# Tuning a minibinder against a DUF3291 protein

The target was a DUF3291 domain-containing protein: MARYHLAQVNIAKAKGPMDSAVMKGFVDQLDYINQLADNSPGFVWRLQTEEGDATDISVFDDELIIINMSVWQTYEDLKQYVYSGEHLSVLKQKKDWFDKLPGSHLALWWIPSDTIPTVEEGKQALESLDTQGPTEKSFTFARPYPAPELKSA

The starting design was a 92-residue minibinder: MSSAELFDYYFRELKRHVRRSPRFRALVEALKEAAESGNEAEMMRAIEETLERARARYPDDEGVRLMAEFLRDFDQLGADDYWAFFAALLAQ

Predicted complex (target, then binder):
Amino acid sequence: MARYHLAQVNIAKAKGPMDSAVMKGFVDQLDYINQLADNSPGFVWRLQTEEGDATDISVFDDELIIINMSVWQTYEDLKQYVYSGEHLSVLKQKKDWFDKLPGSHLALWWIPSDTIPTVEEGKQALESLDTQGPTEKSFTFARPYPAPELKSA
Amino acid sequence: MSSAELFDYYFRELKRHVRRSPRFRALVEALKEAAESGNEAEMMRAIEETLERARARYPDDEGVRLMAEFLRDFDQLGADDYWAFFAALLAQ
């Protein structure tokens, strides 16, 4: 088992409330989208609310901002899930359901493999990315950093 | 045309231009590089400046025009989304 897992956070600004007509297509696909991740190689954990949507999480004082978080065993596992086979569908969906956000909307960071991230940690990862760009503390797919591995004995 | 069909149209046409034009491929490489360091605002500005330089230098290039149209039609995407799109265009 790796000593670190890869955490991912993303935020998106919904075009309307989750119970609005404009968001119906997104809401109708939530179970399918979540099952896709759950069944992907290397999947460890994802943020879930009992309400089934992100409207109960107020991260940036905007009710329309939805937060998603997940944990993966390796960078390659997450990259494969996000970009292999599902690559174009991720980018396509944003036009129908989500508006442009100022600042960073996706961040990656390494966590000890026996932990799960908090929403506050995800918020801090996005803020770090906004102020410093990619670093070993918070980064992107475009500029990945290796897990903080100990030197081999 | 649905958003998905419009996206697929842009991807297919832009990839054709990457394959047929070394000049256009070089632009996409520069756009991808523009999205690889800095914070979000810096990367978005670098993408815009890179495209504007190409538009000024090659005002009649169809690939450059299509890229400008894509960025405009899908302006809700962030720098990492554009990075992924550019990387996919450059893949074989």

The site centred on a lysine-rich helical stretch of the target, running from L91 through K92, K94 and K95 to D96. It continued along the loop carrying D99, K100 and H105, and took in Y83 and two patches later in the chain, D130–Q132 and F141–A142.

Every structure and binding change described here was predicted computationally, and none was observed in an experiment. Each candidate was made from the incumbent, the best design at the time, and compared with it.

## Around target K94

Q76→D/D81→E left predicted affinity about where it started. Binder loop residue Q76 had rested against target K94, K95, D99 and K100; aspartate kept only K95, adding a hydrogen bond to its backbone. In binder helix 5, E81 retained the contact with target L91 and the salt bridge to K94, while also packing against K94 and hydrogen-bonding to H105. Binder L77 lost touch with K94. The starting design stayed.

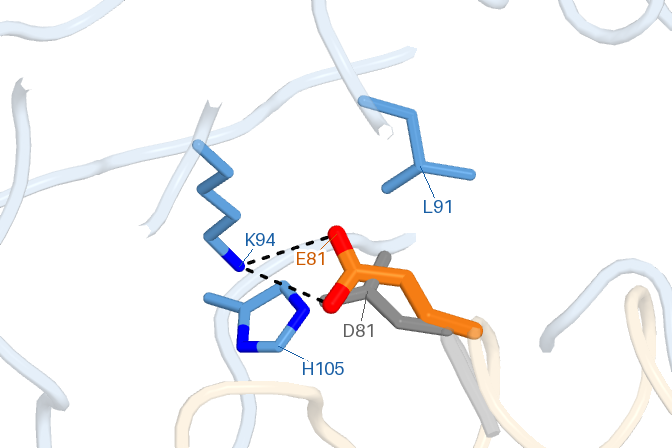
D81→E, with the old side chain in gray, the new one in orange, and target L91, K94 and H105 in blue. Each close-up shows one of several predicted models, with close polar atoms joined by dashes; the discussion ignores those that don't recur across predictions.

With D81→E alone, predicted binding moved upward, and this candidate became the incumbent. Glutamate kept the salt bridge and lay against target L91, K94 and H105, so its extra methylene probably gave the same charge a better reach. By comparison, Q76→D appeared to have cancelled that benefit in the first candidate.

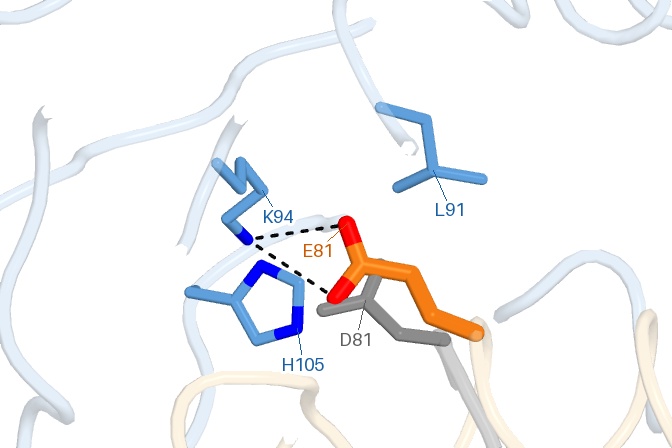
D81→E beside target L91, K94 and H105.

## The target's D130 patch and K95

The N39→T variant gained predicted affinity and took over as incumbent. In this binder loop, asparagine had hydrogen-bonded to the backbone of target D130. Threonine gave up that bond but touched both D130 and T131, suggesting that a compact, branched side chain suited the patch. Elsewhere, binder E81 lost its contact with target H105.

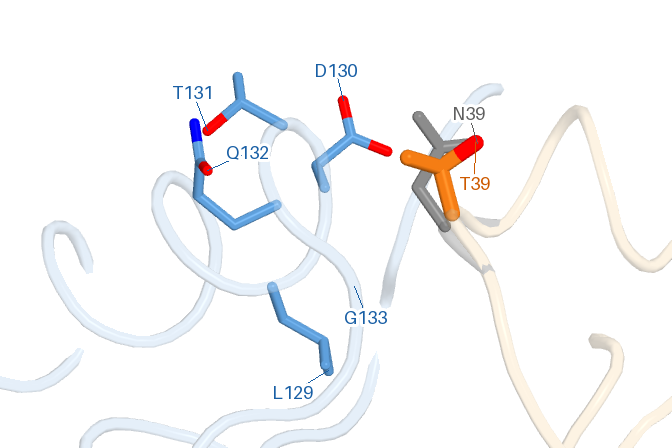
N39→T alongside target residues L129 to G133.

D73→W brought a predicted loss of affinity and was dropped. The aspartate in binder helix 4 had only grazed target K95, whereas tryptophan leaned on it and made a hydrogen bond through its own backbone. These added contacts did not explain the loss.

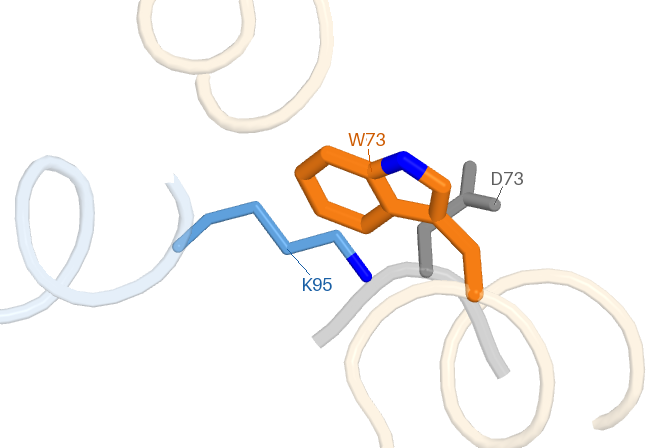
D73→W next to target K95.

For T39→L, modelled binding went down, so threonine stayed. The binder side chain's contacts slid from target D130 and T131 to T131 and Q132. Leucine is larger and has no hydroxyl, and it may have fitted less comfortably on this polar surface.

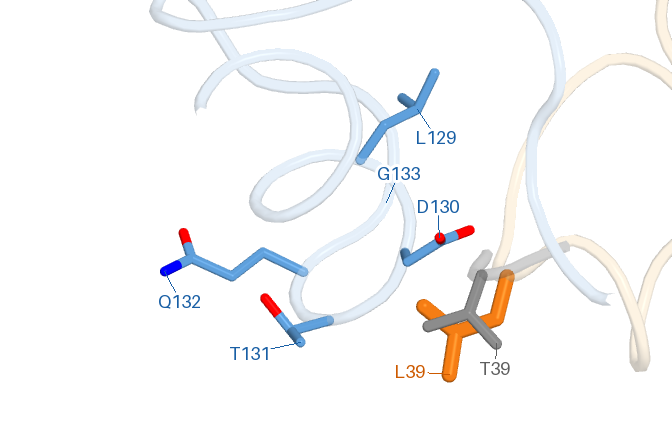
T39→L with the target stretch from L129 to G133.

## From target D96 to L106

The D80→Y variant lost a great deal of predicted affinity and was discarded. In binder helix 5, aspartate had sat at the fringe of target Y83, H105 and L106. Tyrosine pressed against L106 and F141, and binder D73 gained a backbone hydrogen bond to target K95. An aromatic ring beside hydrophobic residues looks attractive, but its bulk or the missing negative charge may have cost more.

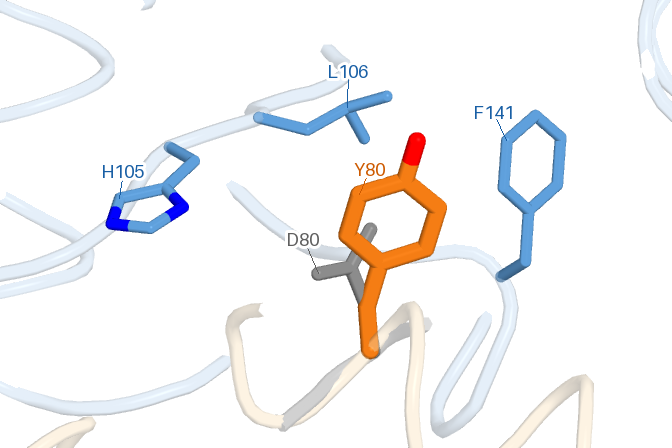
D80→Y among target H105, L106 and F141.

S3→D produced a large drop in computed affinity and was also rejected. Serine in binder helix 1 had touched target K95 and hydrogen-bonded to D96. Aspartate still touched K95, but replaced the bond with a close approach of two negative charges. That repulsion probably outweighed the contacts gained elsewhere, including binder W83 with target Y83.

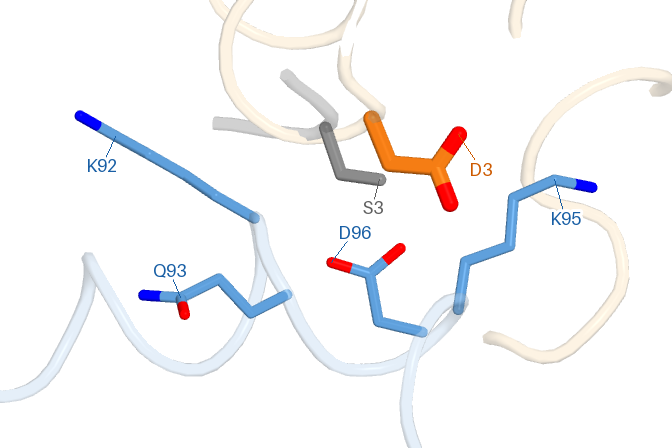
S3→D facing target K92, Q93, K95 and D96.

With D75→G, predicted binding showed no clear movement, and the incumbent stood. The binder loop lost its backbone hydrogen bond from position 75 to target K100, but the backbone of L77 made one instead, and binder D80 bonded to target H105. The exchange may have evened things out.

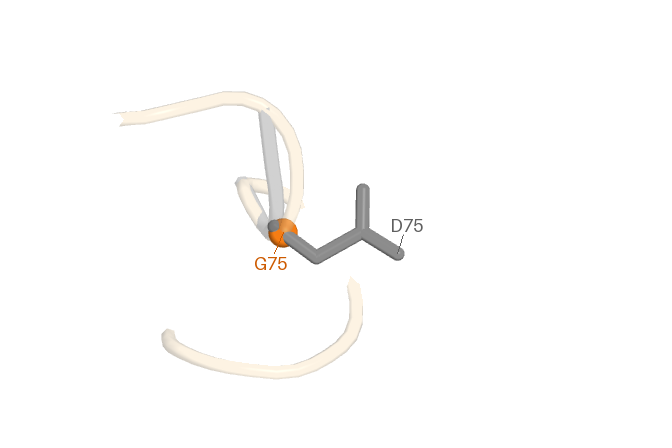
D75→G, with no target residue near enough to be drawn.

## Target F141 and A142

The W83→D variant was predicted to bind far more weakly and was set aside. Tryptophan in binder helix 5 had covered target F141 and A142, while aspartate reached only A142. Binder T39 picked up target Q132, and binder Q76 lost target K100. The likely problem was trading a broad aromatic face for a small charged group on a nonpolar patch.

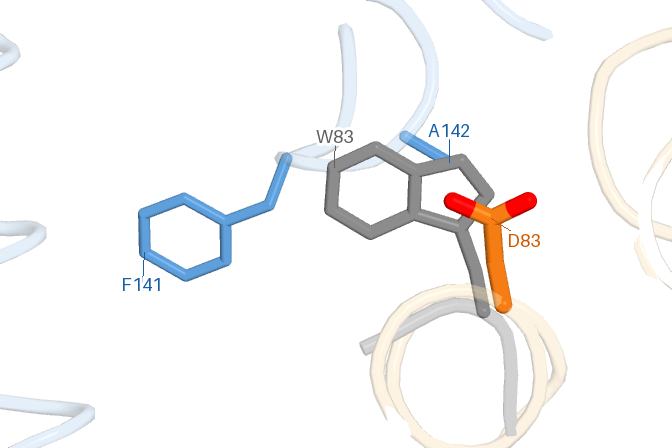
W83→D opposite target F141 and A142.

W83→Q gave another large predicted loss and was not kept. Glutamine held neither F141 nor A142 and only brushed the target's own Y83, while binder T39 lost target T131. Because glutamine is neutral, charge alone could not account for this position's sensitivity.

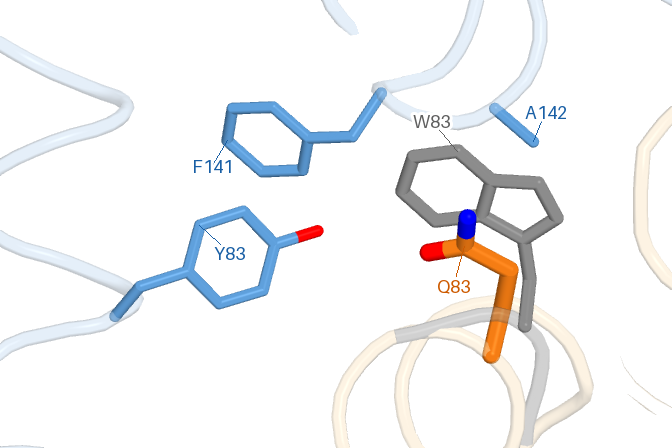
Binder W83→Q with target Y83, F141 and A142.

For W83→S, computed binding also fell, though less steeply, and tryptophan remained. Serine left target F141 and hardly reached A142. New hydrogen bonds from binder D80 and E81 to target H105 may have softened the loss. All three replacements gave up F141, which pointed to aromatic packing as the tryptophan's contribution.

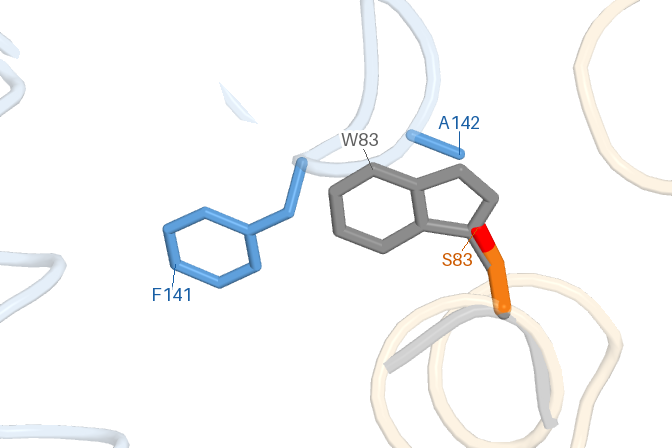
W83→S near target F141 and A142.

## Along the target's lysine-rich stretch

The A4→Y/D75→E variant kept roughly the same predicted affinity and was not adopted. In binder helix 1, tyrosine preserved alanine's contact with target K92 and added S89. In the binder loop, E75 lost the backbone hydrogen bond to target K100. Both mutations could have been neutral, or their effects could have cancelled.

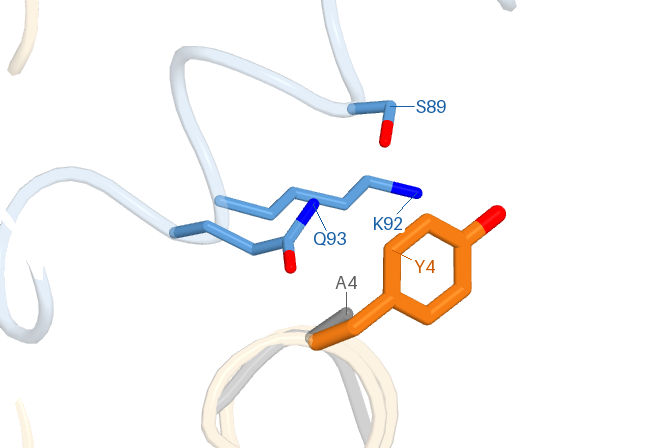
A4→Y beside target S89, K92 and Q93.

D8→E/Q76→E came with a predicted loss, leaving the incumbent in place. Binder E8 kept the salt bridge to target K92 and added packing against it. Binder E76 gained a salt bridge to target K95 and a hydrogen bond to its backbone, but left K94. Aspartate at 76 had also left K94, hinting that acids suited this position poorly, although neither mutation here was tested alone.

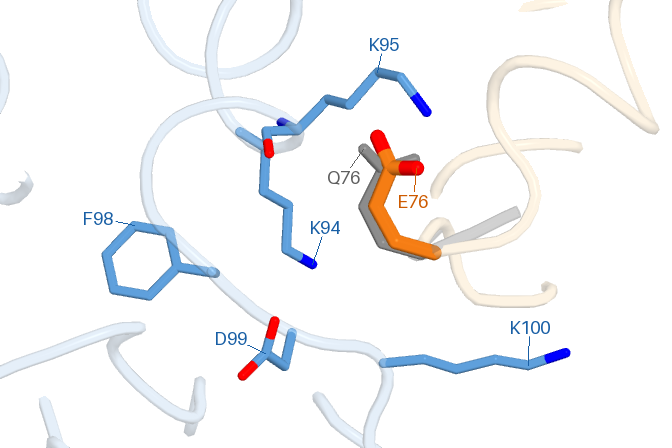
Q76→E amid target K94, K95, F98, D99 and K100.

With D73→A, modelled binding stayed about level, and aspartate was retained. Both binder residues made only glancing contact with target K95. Taken with the tryptophan result, this suggested that the charge at 73 was dispensable but that great bulk was unwelcome.

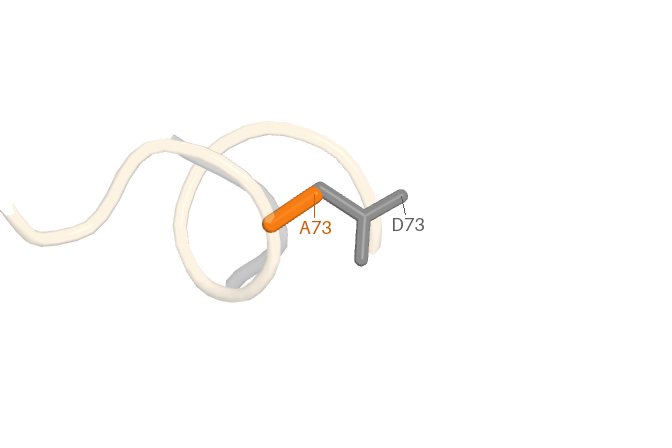
D73→A, with no target residue within drawing range.

The F7→P/L77→I variant lost predicted affinity heavily and was rejected. Binder F7 had touched target K92, and proline added L88 and L91. Binder I77 kept target K94 and also reached L91, which binder E81 lost. Despite the new contacts, proline lacks the backbone NH that a helix uses for hydrogen bonding, so it may have destabilised helix 1. The pairing left that explanation unproven.

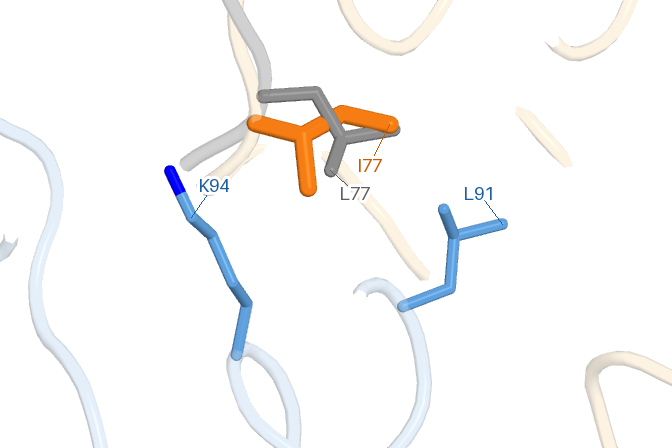
L77→I against target L91 and K94.

Q76→V/L77→Q yielded a predicted gain and became the incumbent. Binder V76 kept target K94 and K95 while exchanging K100 for D99. Binder Q77 held leucine's contact with K94 and added a hydrogen bond to the backbone of target L91. Binder D73 gained a backbone bond to K95, while binder A4 and E81 lost target K92 and L91, respectively. Valine may have suited the lysines' hydrocarbon stems, and glutamine offered a polar anchor, but their contributions could not be separated.

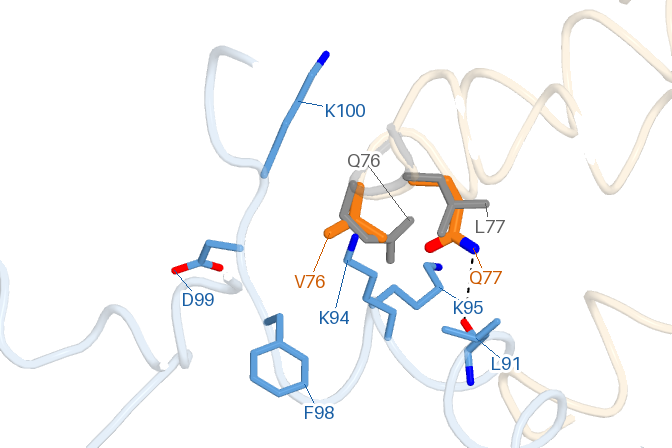
Q76→V/L77→Q with target L91, K94, K95, F98, D99 and K100.

For F74→D, the predicted direction was downward, so phenylalanine stayed. Its ring, in the binder loop, had lain against target K95, which aspartate scarcely touched despite its opposite charge. Binder V76 and Q77 gained backbone hydrogen bonds, but Q77 lost its bond to target L91, and binder S3 lost K95. A nonpolar surface seemed to serve this lysine better here than an acid did.

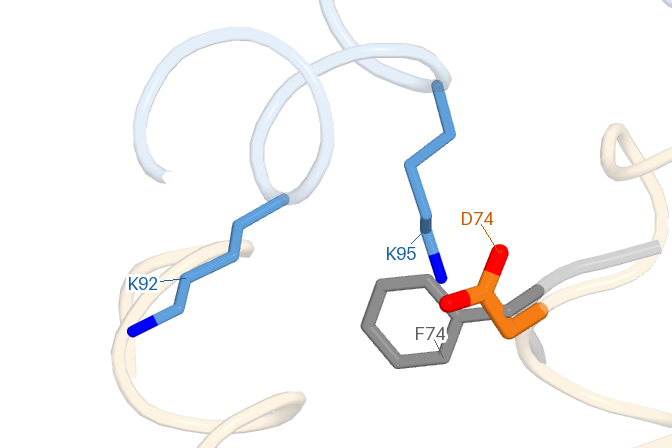
F74→D near target K92 and K95.

The D73→S/F74→S variant lost predicted affinity and was not carried forward. Binder S73 preserved the backbone hydrogen bond to target K95, but S74 made no lasting contact with the target, and binder Q77 again lost its bond to L91. Since alanine had been tolerated at 73 in an earlier incumbent, the missing ring was the likelier cause, though this pair did not isolate it.

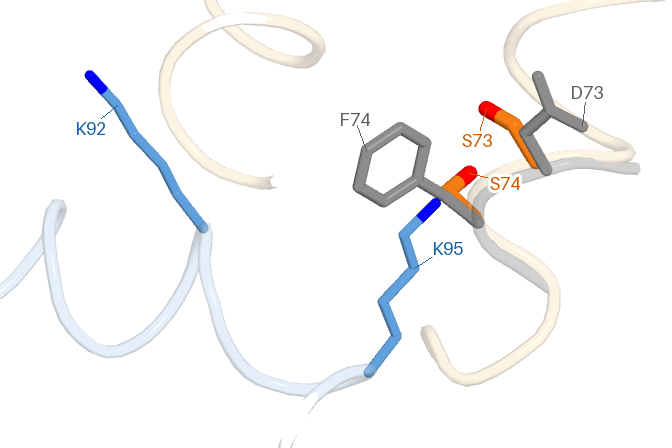
D73→S/F74→S with target K92 and K95.

## The interface as a whole

The best design carried N39→T/Q76→V/L77→Q/D81→E. It was predicted to bind far better than the start, and its interface was modelled with confidence.

Its sequence was: MSSAELFDYYFRELKRHVRRSPRFRALVEALKEAAESGTEAEMMRAIEETLERARARYPDDEGVRLMAEFLRDFDVQGADEYWAFFAALLAQ

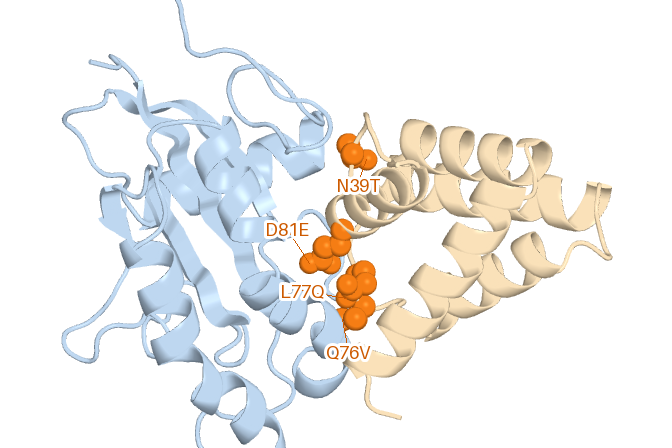
The final complex, with the target in pale blue, the binder in pale orange, and side chains that differ from the start as orange spheres.

Against this target, the predictions favored two aromatic supports on the binder: W83 on target F141 and A142, and F74 against target K95. They also favored a small hydrogen-bond donor at binder position 3 facing target D96, compact threonine at 39 beside target D130 and T131, and glutamate at 81 reaching target K94. Valine and glutamine did well as a pair at binder positions 76 and 77. The final model also retained binder D8's salt bridge to target K92, along with the untested contacts of binder E40 with target G103 and S104, and binder A84 with target Y83.

On the binder, the predictions disfavored an acid at 3, leucine at 39, bulky aromatics at 73 or 80, and polar replacements for the rings at 74 and 83. Paired mutations also cast doubt on proline at 7 and acids at 76. Neither extra contacts nor extra negative charge near the lysines reliably improved predicted binding.